Strands, helices and side chains: a minibinder on the bacterial chaperone Skp

The most distinctive feature of this site is a phenylalanine on a strand of the target, with another two places before it and oily side chains from the binder gathered over both. The target is the outer membrane chaperone Skp, a bacterial protein that helps carry unfolded outer membrane proteins across the periplasm. The binder is a minibinder of 65 residues: two short strands followed by two helices. All structures and outcomes described here are calculated; nothing has been measured in the laboratory.

Target sequence, Skp: MKQLILLLALFCGTAFASHSQKYAYIDSDYILDNMPEYHDAKEQLDKFAERWQKEIQERYKQIKERKDEFLRVEAILPDEEREQRKKEIENMESEALEMQQLRFGVNGDLFAKRKELIEPIQDRVFEALKKVASNRNFAFVFDKANQSNLIFADPKYDISKMVMRELGITEQ
Starting binder sequence: DDYEPVQMNGNGLIWMRSDIPLDVALDELEEVIEEMEEEGADEELIELAERLYEIIFEAYEEENQ

Computed backbone of the complex, before any changes:
Amino acid sequence: MKQLILLLALFCGTAFASHSQKYAYIDSDYILDNMPEYHDAKEQLDKFAERWQKEIQERYKQIKERKDEFLRVEAILPDEEREQRKKEIENMESEALEMQQLRFGVNGDLFAKRKELIEPIQDRVFEALKKVASNRNFAFVFDKANQSNLIFADPKYDISKMVMRELGITEQ
Amino acid sequence: DDYEPVQMNGNGLIWMRSDIPLDVALDELEEVIEEMEEEGADEELIELAERLYEIIFEAYEEENQ
């Protein structure tokens, strides 16, 4: 009886060394940076943003030209024509501001284009993540993207490369 | 089987298995936080896990009204 109890106690002690991993983390920025389609989408976004910024710059250039012309002739204009030109300049300024809001504002054209081009790629990463996490029974997966100063102590919790393999991204 | 994204206030995305009961998720997350603290995980990661705990706890209380 006593010897059997001692053997069971030793067995229980050794069984305590086994831990199941309950969480993992990924670096979604690292995964995305290794996807050629992500780079293509970002390049397209940059081109839309550049085009729209140039459109706005051209509107402000035209406003400046109209203001400079008005300043040259203001003193000699009839009152009615002076007020008409002021109103035209004010309308041009309002339209430029509205265009800036349309393109770059909250829920504007750039936001919509980013969603159109980037979201499907993020969805592919998520589907790969689901397969890896489900296969290993993780309860939680933390994404360290936007936390660029984070230092994770143990690489065994980092499943980024497993997700990349699921996506078909080869390591060199 | 299925994972759900959990949005945090300006923090990274957390993916939680959607098929576990919330009280079980709370217990497991407590163990995760303890493991993070013991292994010296980054304070920002621990804060993220603690915020997740608060979100799950509020959802758990809502279910038990």

The phenylalanine is the target's F142, and its neighbor on the strand is F140. In the starting design, F142 is covered by the binder's I14, M36, L45, L48 and A49, and F140 by M16, L29, V32 and L52. The binder's second strand also runs along the target's strand, with backbone hydrogen bonds from L13, W15 and R17 to D143, V141 and A139. At one edge, the binder's Y3 and W15 reach a helical patch that includes the target's F126, L129, K130 and A133. At the other, the binder's E31, E35 and E39 lie near the target's K22 and Y157. Each mutant below is compared with the current lead, which at first is this starting design.

The first mutant carries one change, L45M, in the binder's second helix. L45 rests against the target's F142 and F152. Predicted binding is unchanged, and the starting design stays the current lead. M45 keeps F142 and swaps F152 for Y25 and L150. Methionine is also an oily side chain of similar size, which probably explains the small effect.

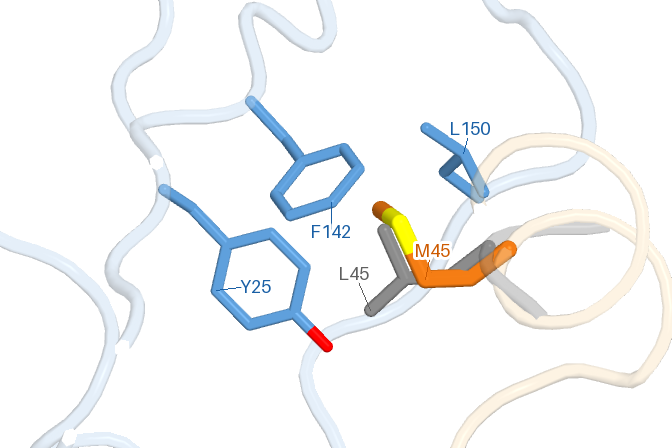
Close-up of L45M, with the old binder laid onto the new pose: old side chain gray, new one orange, and the target's Y25, F142 and L150 blue. Dashes in these pictures mark polar contacts in a single prediction; the text follows the consensus of the predictions, so the two can differ.

The next mutant makes two changes in the second strand, L13V and W15Y. L13 meets the target through its backbone, at D143. W15 lies against F126, L129 and V141 of the target and pairs with V141 through its backbone. The modelled interface improves, so both changes are carried forward. V13 and Y15 keep all of these contacts, so the contacts at the two positions don't show where the gain comes from. Tyrosine is smaller than tryptophan but still aromatic, which may suit this patch.

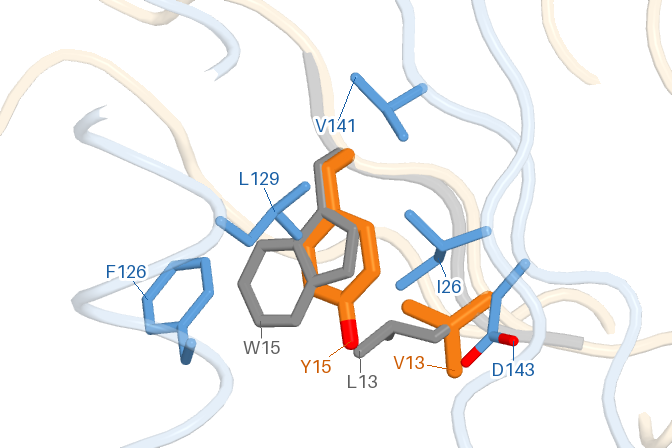
Close-up of W15Y and L13V beside the target's I26, F126, L129, V141 and D143.

Now R17S in the second strand is combined with E31P in the first helix. R17 hydrogen-bonds to the target's N137, touches F138 and A139, and pairs with A139 through its backbone. In the current lead, E31 has no lasting contact with the target. The pair is predicted to destabilize the complex severely, and the current lead stands. The model finds no pose it can trust, so there are no new contacts to read. Serine is shorter than arginine and uncharged, which may matter, but the proline placed in a helix could equally be to blame.

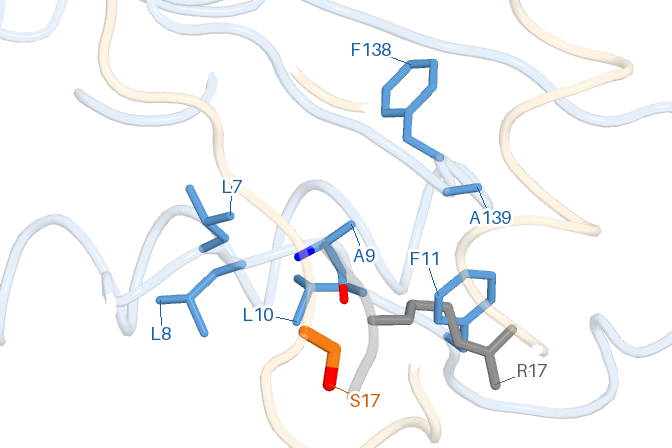
Close-up of R17S with the target's L7, L8, A9, L10, F11, F138 and A139.

Another mutant returns to R17, this time as R17I, together with V13K. V13 holds its backbone hydrogen bond to the target's D143, and R17 has the contacts just described. Computed binding goes down steeply, and neither change is kept. Again the pose is unreliable. Isoleucine, like serine, lacks arginine's charge, though the new lysine at position 13 may share the blame.

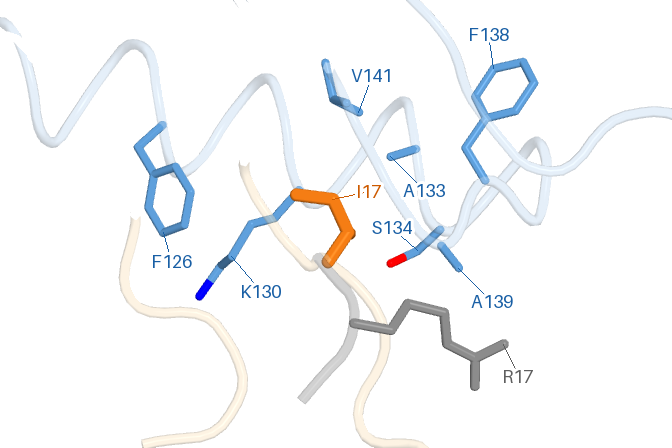
Close-up of R17I near the target's F126, K130, A133, S134, F138, A139 and V141.

The following mutant joins Y3I in the first strand to Y15V in the second. Y3 touches the target's K130, A133, S134 and F138, and its side chain hydrogen-bonds to the backbone of A133 and F138. Y15 covers F126, L129 and V141. Predicted affinity decreases sharply, and the current lead is retained. No dependable pose emerges. Both changes replace an aromatic, partly polar side chain with a smaller, purely oily one, a likely handicap, but the two effects can't be separated.

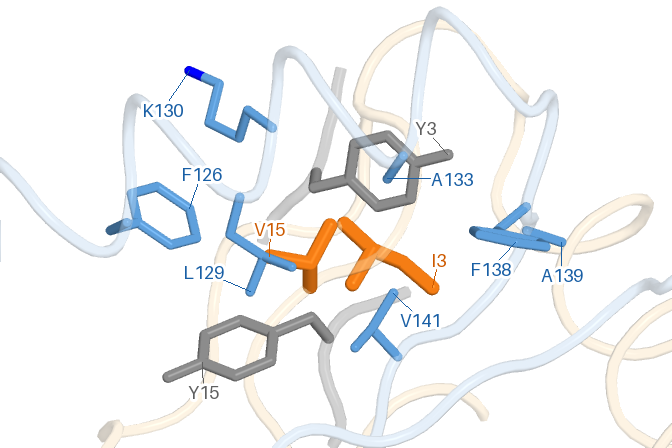
Close-up of Y15V and Y3I with the target's F126, L129, K130, A133, F138, A139 and V141.

D42S is a single change in the loop between the binder's helices. The side chain of D42 hydrogen-bonds to the backbone of the target's I151. The change is predicted to stabilize the complex, and D42S joins the current lead. S42 now rests against I151 without that hydrogen bond, while L45 regains F152. Serine is smaller and carries no charge, which may ease the fit, though the contacts don't settle the matter.

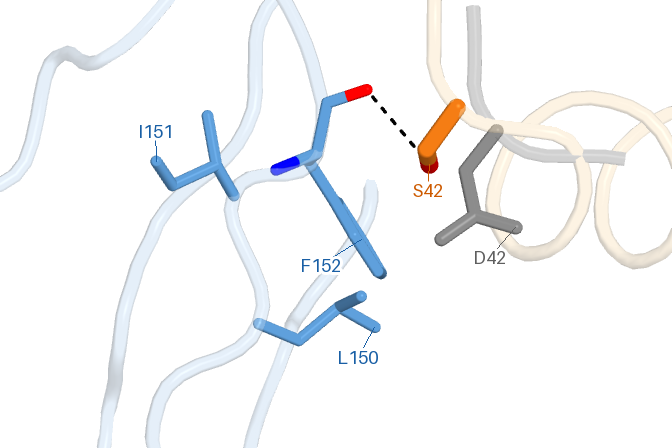
Close-up of D42S facing the target's L150, I151 and F152.

Two aspartates come next: A41D in the same loop and L45D in the second helix. A41 just grazes the target's A153, whereas L45 lies against F142 and F152. The modelled interface deteriorates badly, and both changes are dropped. The pose can't be trusted. A negative charge facing two phenylalanines is a probable cause, but A41D isn't ruled out.

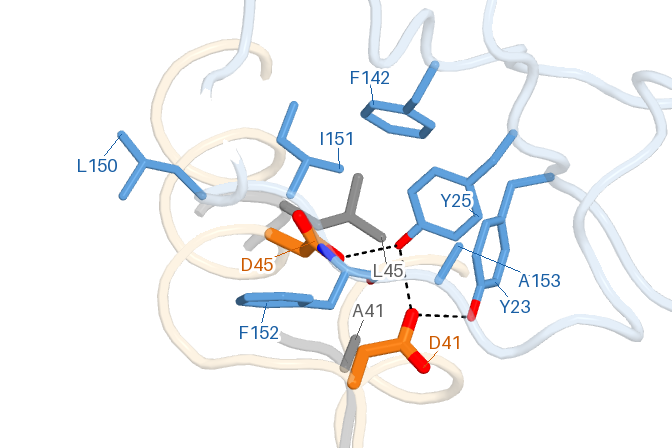
Close-up of L45D and A41D with the target's Y23, Y25, F142, L150, I151, F152 and A153.

D2N alters the loop at the start of the binder. D2 makes slight contact with the target's S134. Predicted binding is about the same, and the current lead doesn't change. N2 touches S134 just as lightly, while elsewhere P5 gains F126 and E39 gains contact with Y157. With so little contact before or after, a small effect is unsurprising.

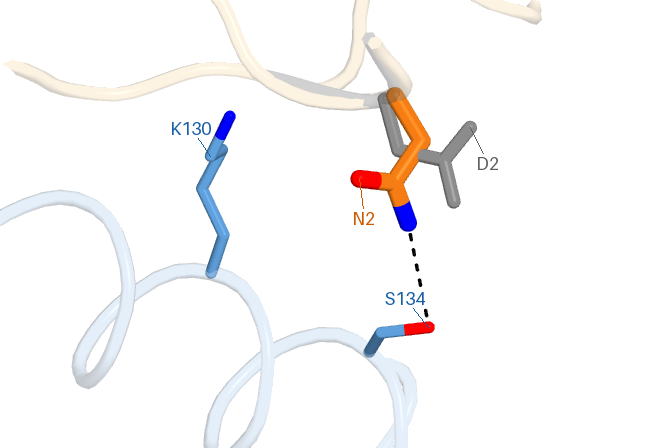
Close-up of D2N beside the target's K130 and S134.

L45M returns, now with I56L further along the second helix. L45 touches the target's F142 and F152, and I56 touches F140. Predicted affinity decreases, and the current lead stays. M45 keeps both phenylalanines and adds L150, but L56 scarcely reaches F140. That weaker contact may account for the loss, though the pair doesn't prove it.

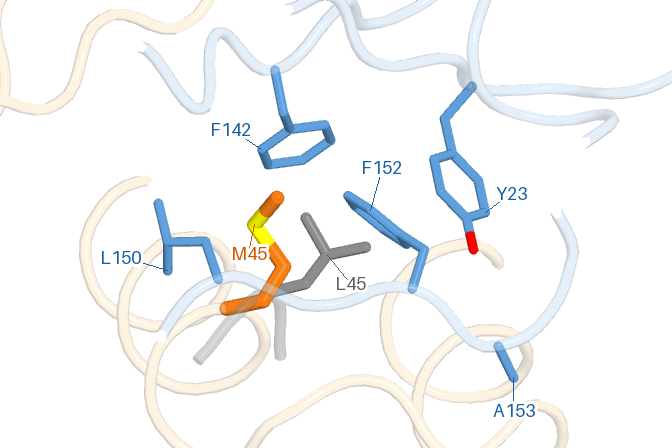
Close-up of L45M with the target's Y23, F142, L150, F152 and A153.

I56T tests the same helix position by itself. I56 again lies against the target's F140. Computed binding goes down by a wide margin, and the change is rejected. T56 has no lasting contact with the target. Threonine is smaller and more polar than isoleucine, so the lost oily contact with F140 is a likely reason.

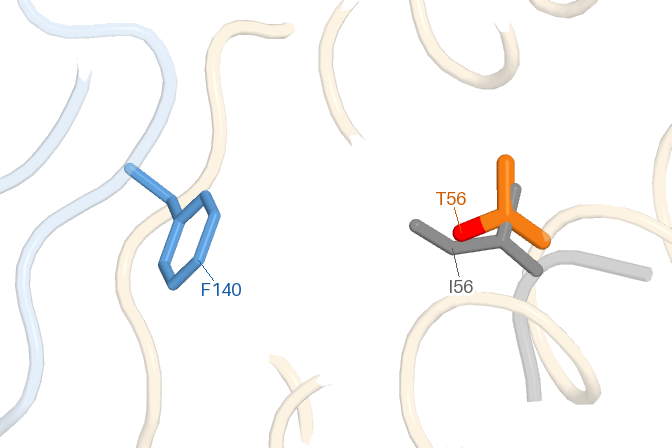
Close-up of I56T and the target's F140.

Y15D also stands alone, in the second strand. Y15 touches the target's F126, L129 and V141, and its backbone pairs with V141. The change is predicted to destabilize the complex strongly, so Y15 remains. The model offers no credible pose. Aspartate has no aromatic ring and brings a negative charge to an oily patch, which probably explains the result.

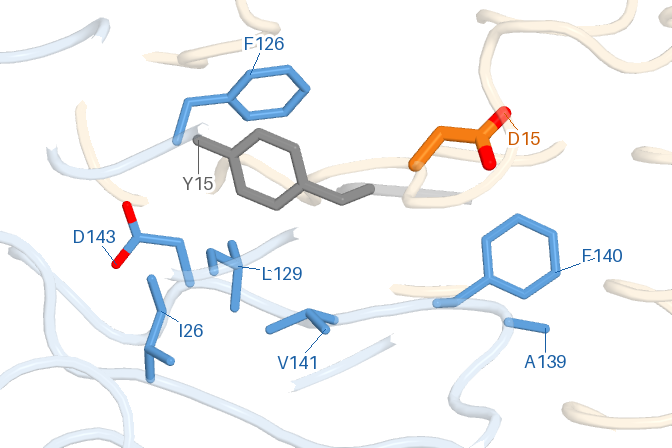
Close-up of Y15D with the target's I26, F126, L129, A139, F140, V141 and D143.

V32T in the first helix is paired with L45F in the second. V32 covers the target's K22 and Y23; L45 covers F142 and F152. The modelled interface becomes far worse, and neither change survives. T32 keeps Y23 but loses K22. F45 gives up F152 yet touches Y23, F142, L150 and A153. The contacts don't explain so large a loss, and the two changes can't be told apart.

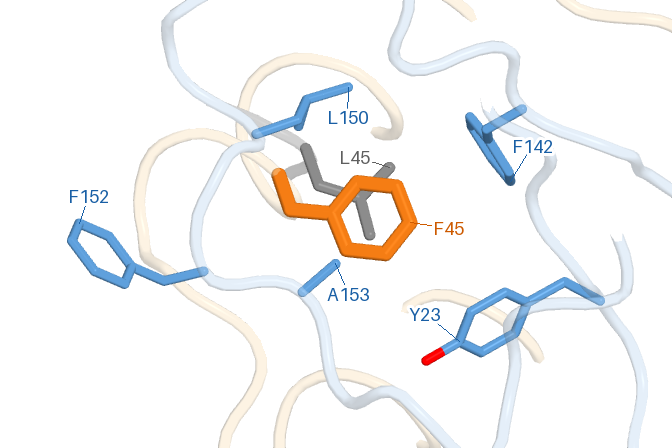
Close-up of L45F with the target's Y23, F142, L150, F152 and A153.

The next pair is E28F in the first helix and E44K in the second. E28 forms a salt bridge with the target's K22, and E44 makes faint contact with L150. Predicted binding is unchanged, and the current lead holds. F28 exchanges K22 for F140, K44 touches Q147, L150 and I151, and L45 loses F152. Gains and losses may simply offset each other.

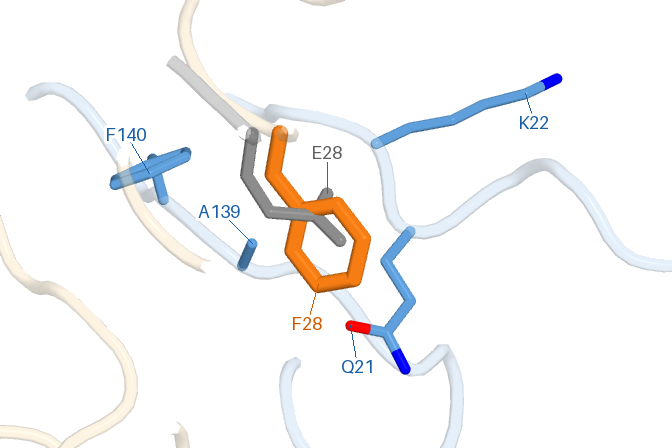
Close-up of E28F with the target's Q21, K22, A139 and F140.

D1S at the start of the chain is joined by I14V in the second strand. D1 lightly touches the target's K130, and I14 lies against F142. Predicted affinity increases, and both changes enter the current lead. The backbone of S1 now hydrogen-bonds to S134, V14 keeps F142, and P5 gains F126. Valine is smaller but still oily, which fits the retained contact; the source of the gain can't be assigned to either change.

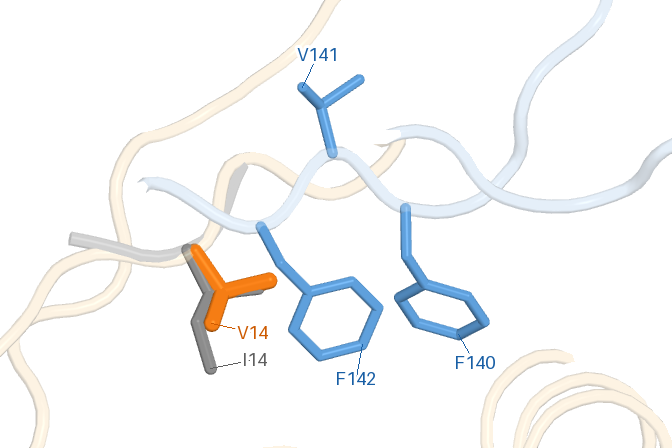
Close-up of I14V with the target's F140, V141 and F142.

E28D shortens an acidic side chain in the first helix. In the current lead, E28 lies against the target's F140. Computed binding stays level, and E28 is kept. D28 forms a salt bridge with K22 and touches A139, but loses F140. One modest contact seems to replace another.

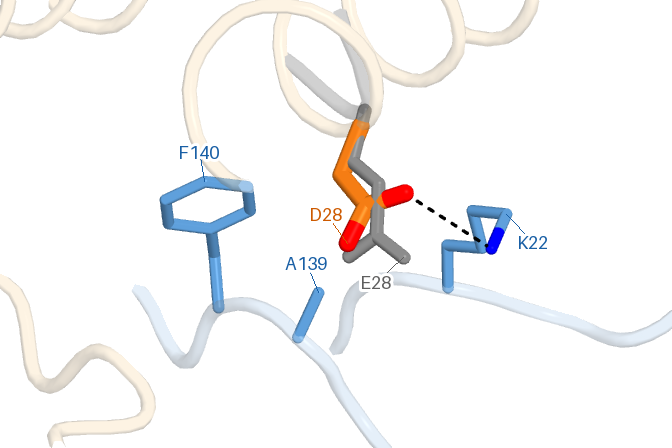
Close-up of E28D with the target's K22, A139 and F140.

E39K in the first helix comes with Y53W in the second. E39 forms a salt bridge with the target's K156 and also bonds to and touches Y157; Y53 has no lasting contact. The predicted strength of the complex hardly moves, and neither change is adopted. K39 merely brushes A153, W53 still touches nothing steadily, and S42 shifts its hydrogen bonds from F152 to N149 and I151. Lysine shares K156's positive charge, so losing the salt bridge is expected, but the contacts don't show what makes up for it.

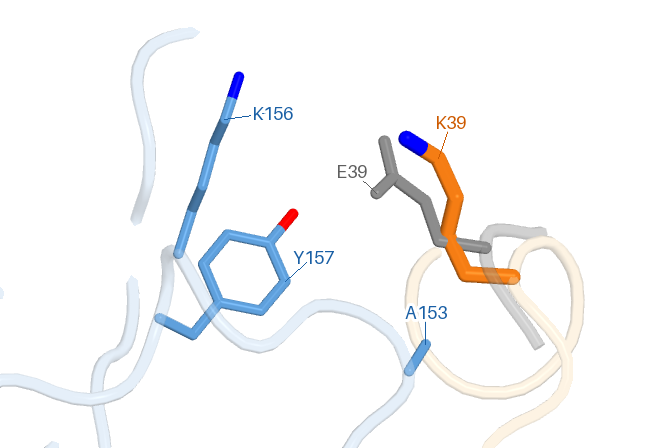
Close-up of E39K with the target's A153, K156 and Y157.

E44K and L45M, neighbors in the second helix, are changed together. E44 touches the target's L150, and L45 touches Y23, F142 and F152. Predicted binding is again about equal, and the current lead is kept. K44 moves to N149 and M45 retains just F142, while R17 regains its hydrogen bond to N137. Small gains elsewhere may balance the lost contacts.

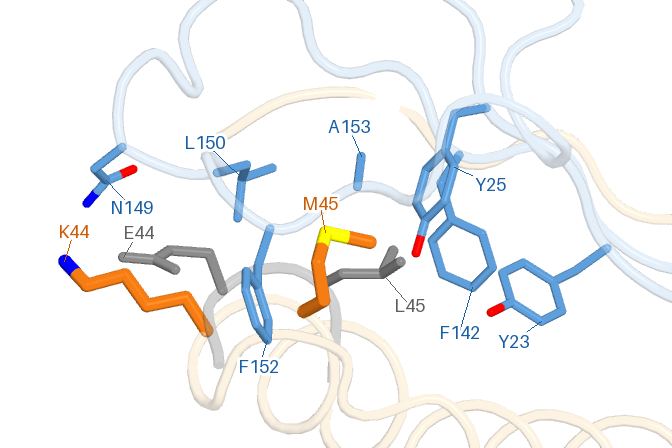
Close-up of L45M and E44K with the target's Y23, Y25, F142, N149, L150, F152 and A153.

The best design overall therefore carries D1S, L13V, I14V, W15Y and D42S, and its modelled interface is far better than that of the starting design.

Final binder sequence: SDYEPVQMNGNGVVYMRSDIPLDVALDELEEVIEEMEEEGASEELIELAERLYEIIFEAYEEENQ

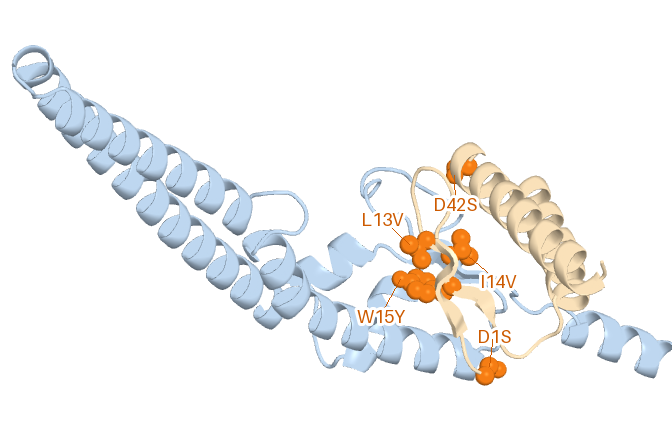
The whole final complex, with the target pale blue, the binder pale orange, and the side chains that differ from the start shown as orange spheres.

What does this target want from a binder? The predictions favor an oily surface over F140 and F142. Position 56 needs an oily side chain that reaches F140: threonine alone is costly there, and leucine does poorly in a pair. Position 45 accepts leucine or methionine; aspartate and phenylalanine appear only in failing pairs, so the case against them is suggestive. Position 14 can be valine.

Beside F126, L129 and V141, position 15 favors an aromatic residue. Tyrosine belongs to an improved pair, aspartate alone fails badly, and valine fails alongside Y3I. Keeping Y3, R17 and V32 is prudent, although their replacements were never tested alone. Position 13 meets the target through its backbone and takes valine well, while lysine there fails only in company with R17I.

In the loop, serine at position 42 is predicted to be better than aspartate. The rim is more forgiving: D2N and E28D change little alone, and E28F, E44K and E39K change little in pairs. The predictions therefore favor protecting the oily and aromatic center first, avoiding charge at position 15 and probably at 45, and treating the charged rim as the place with more freedom.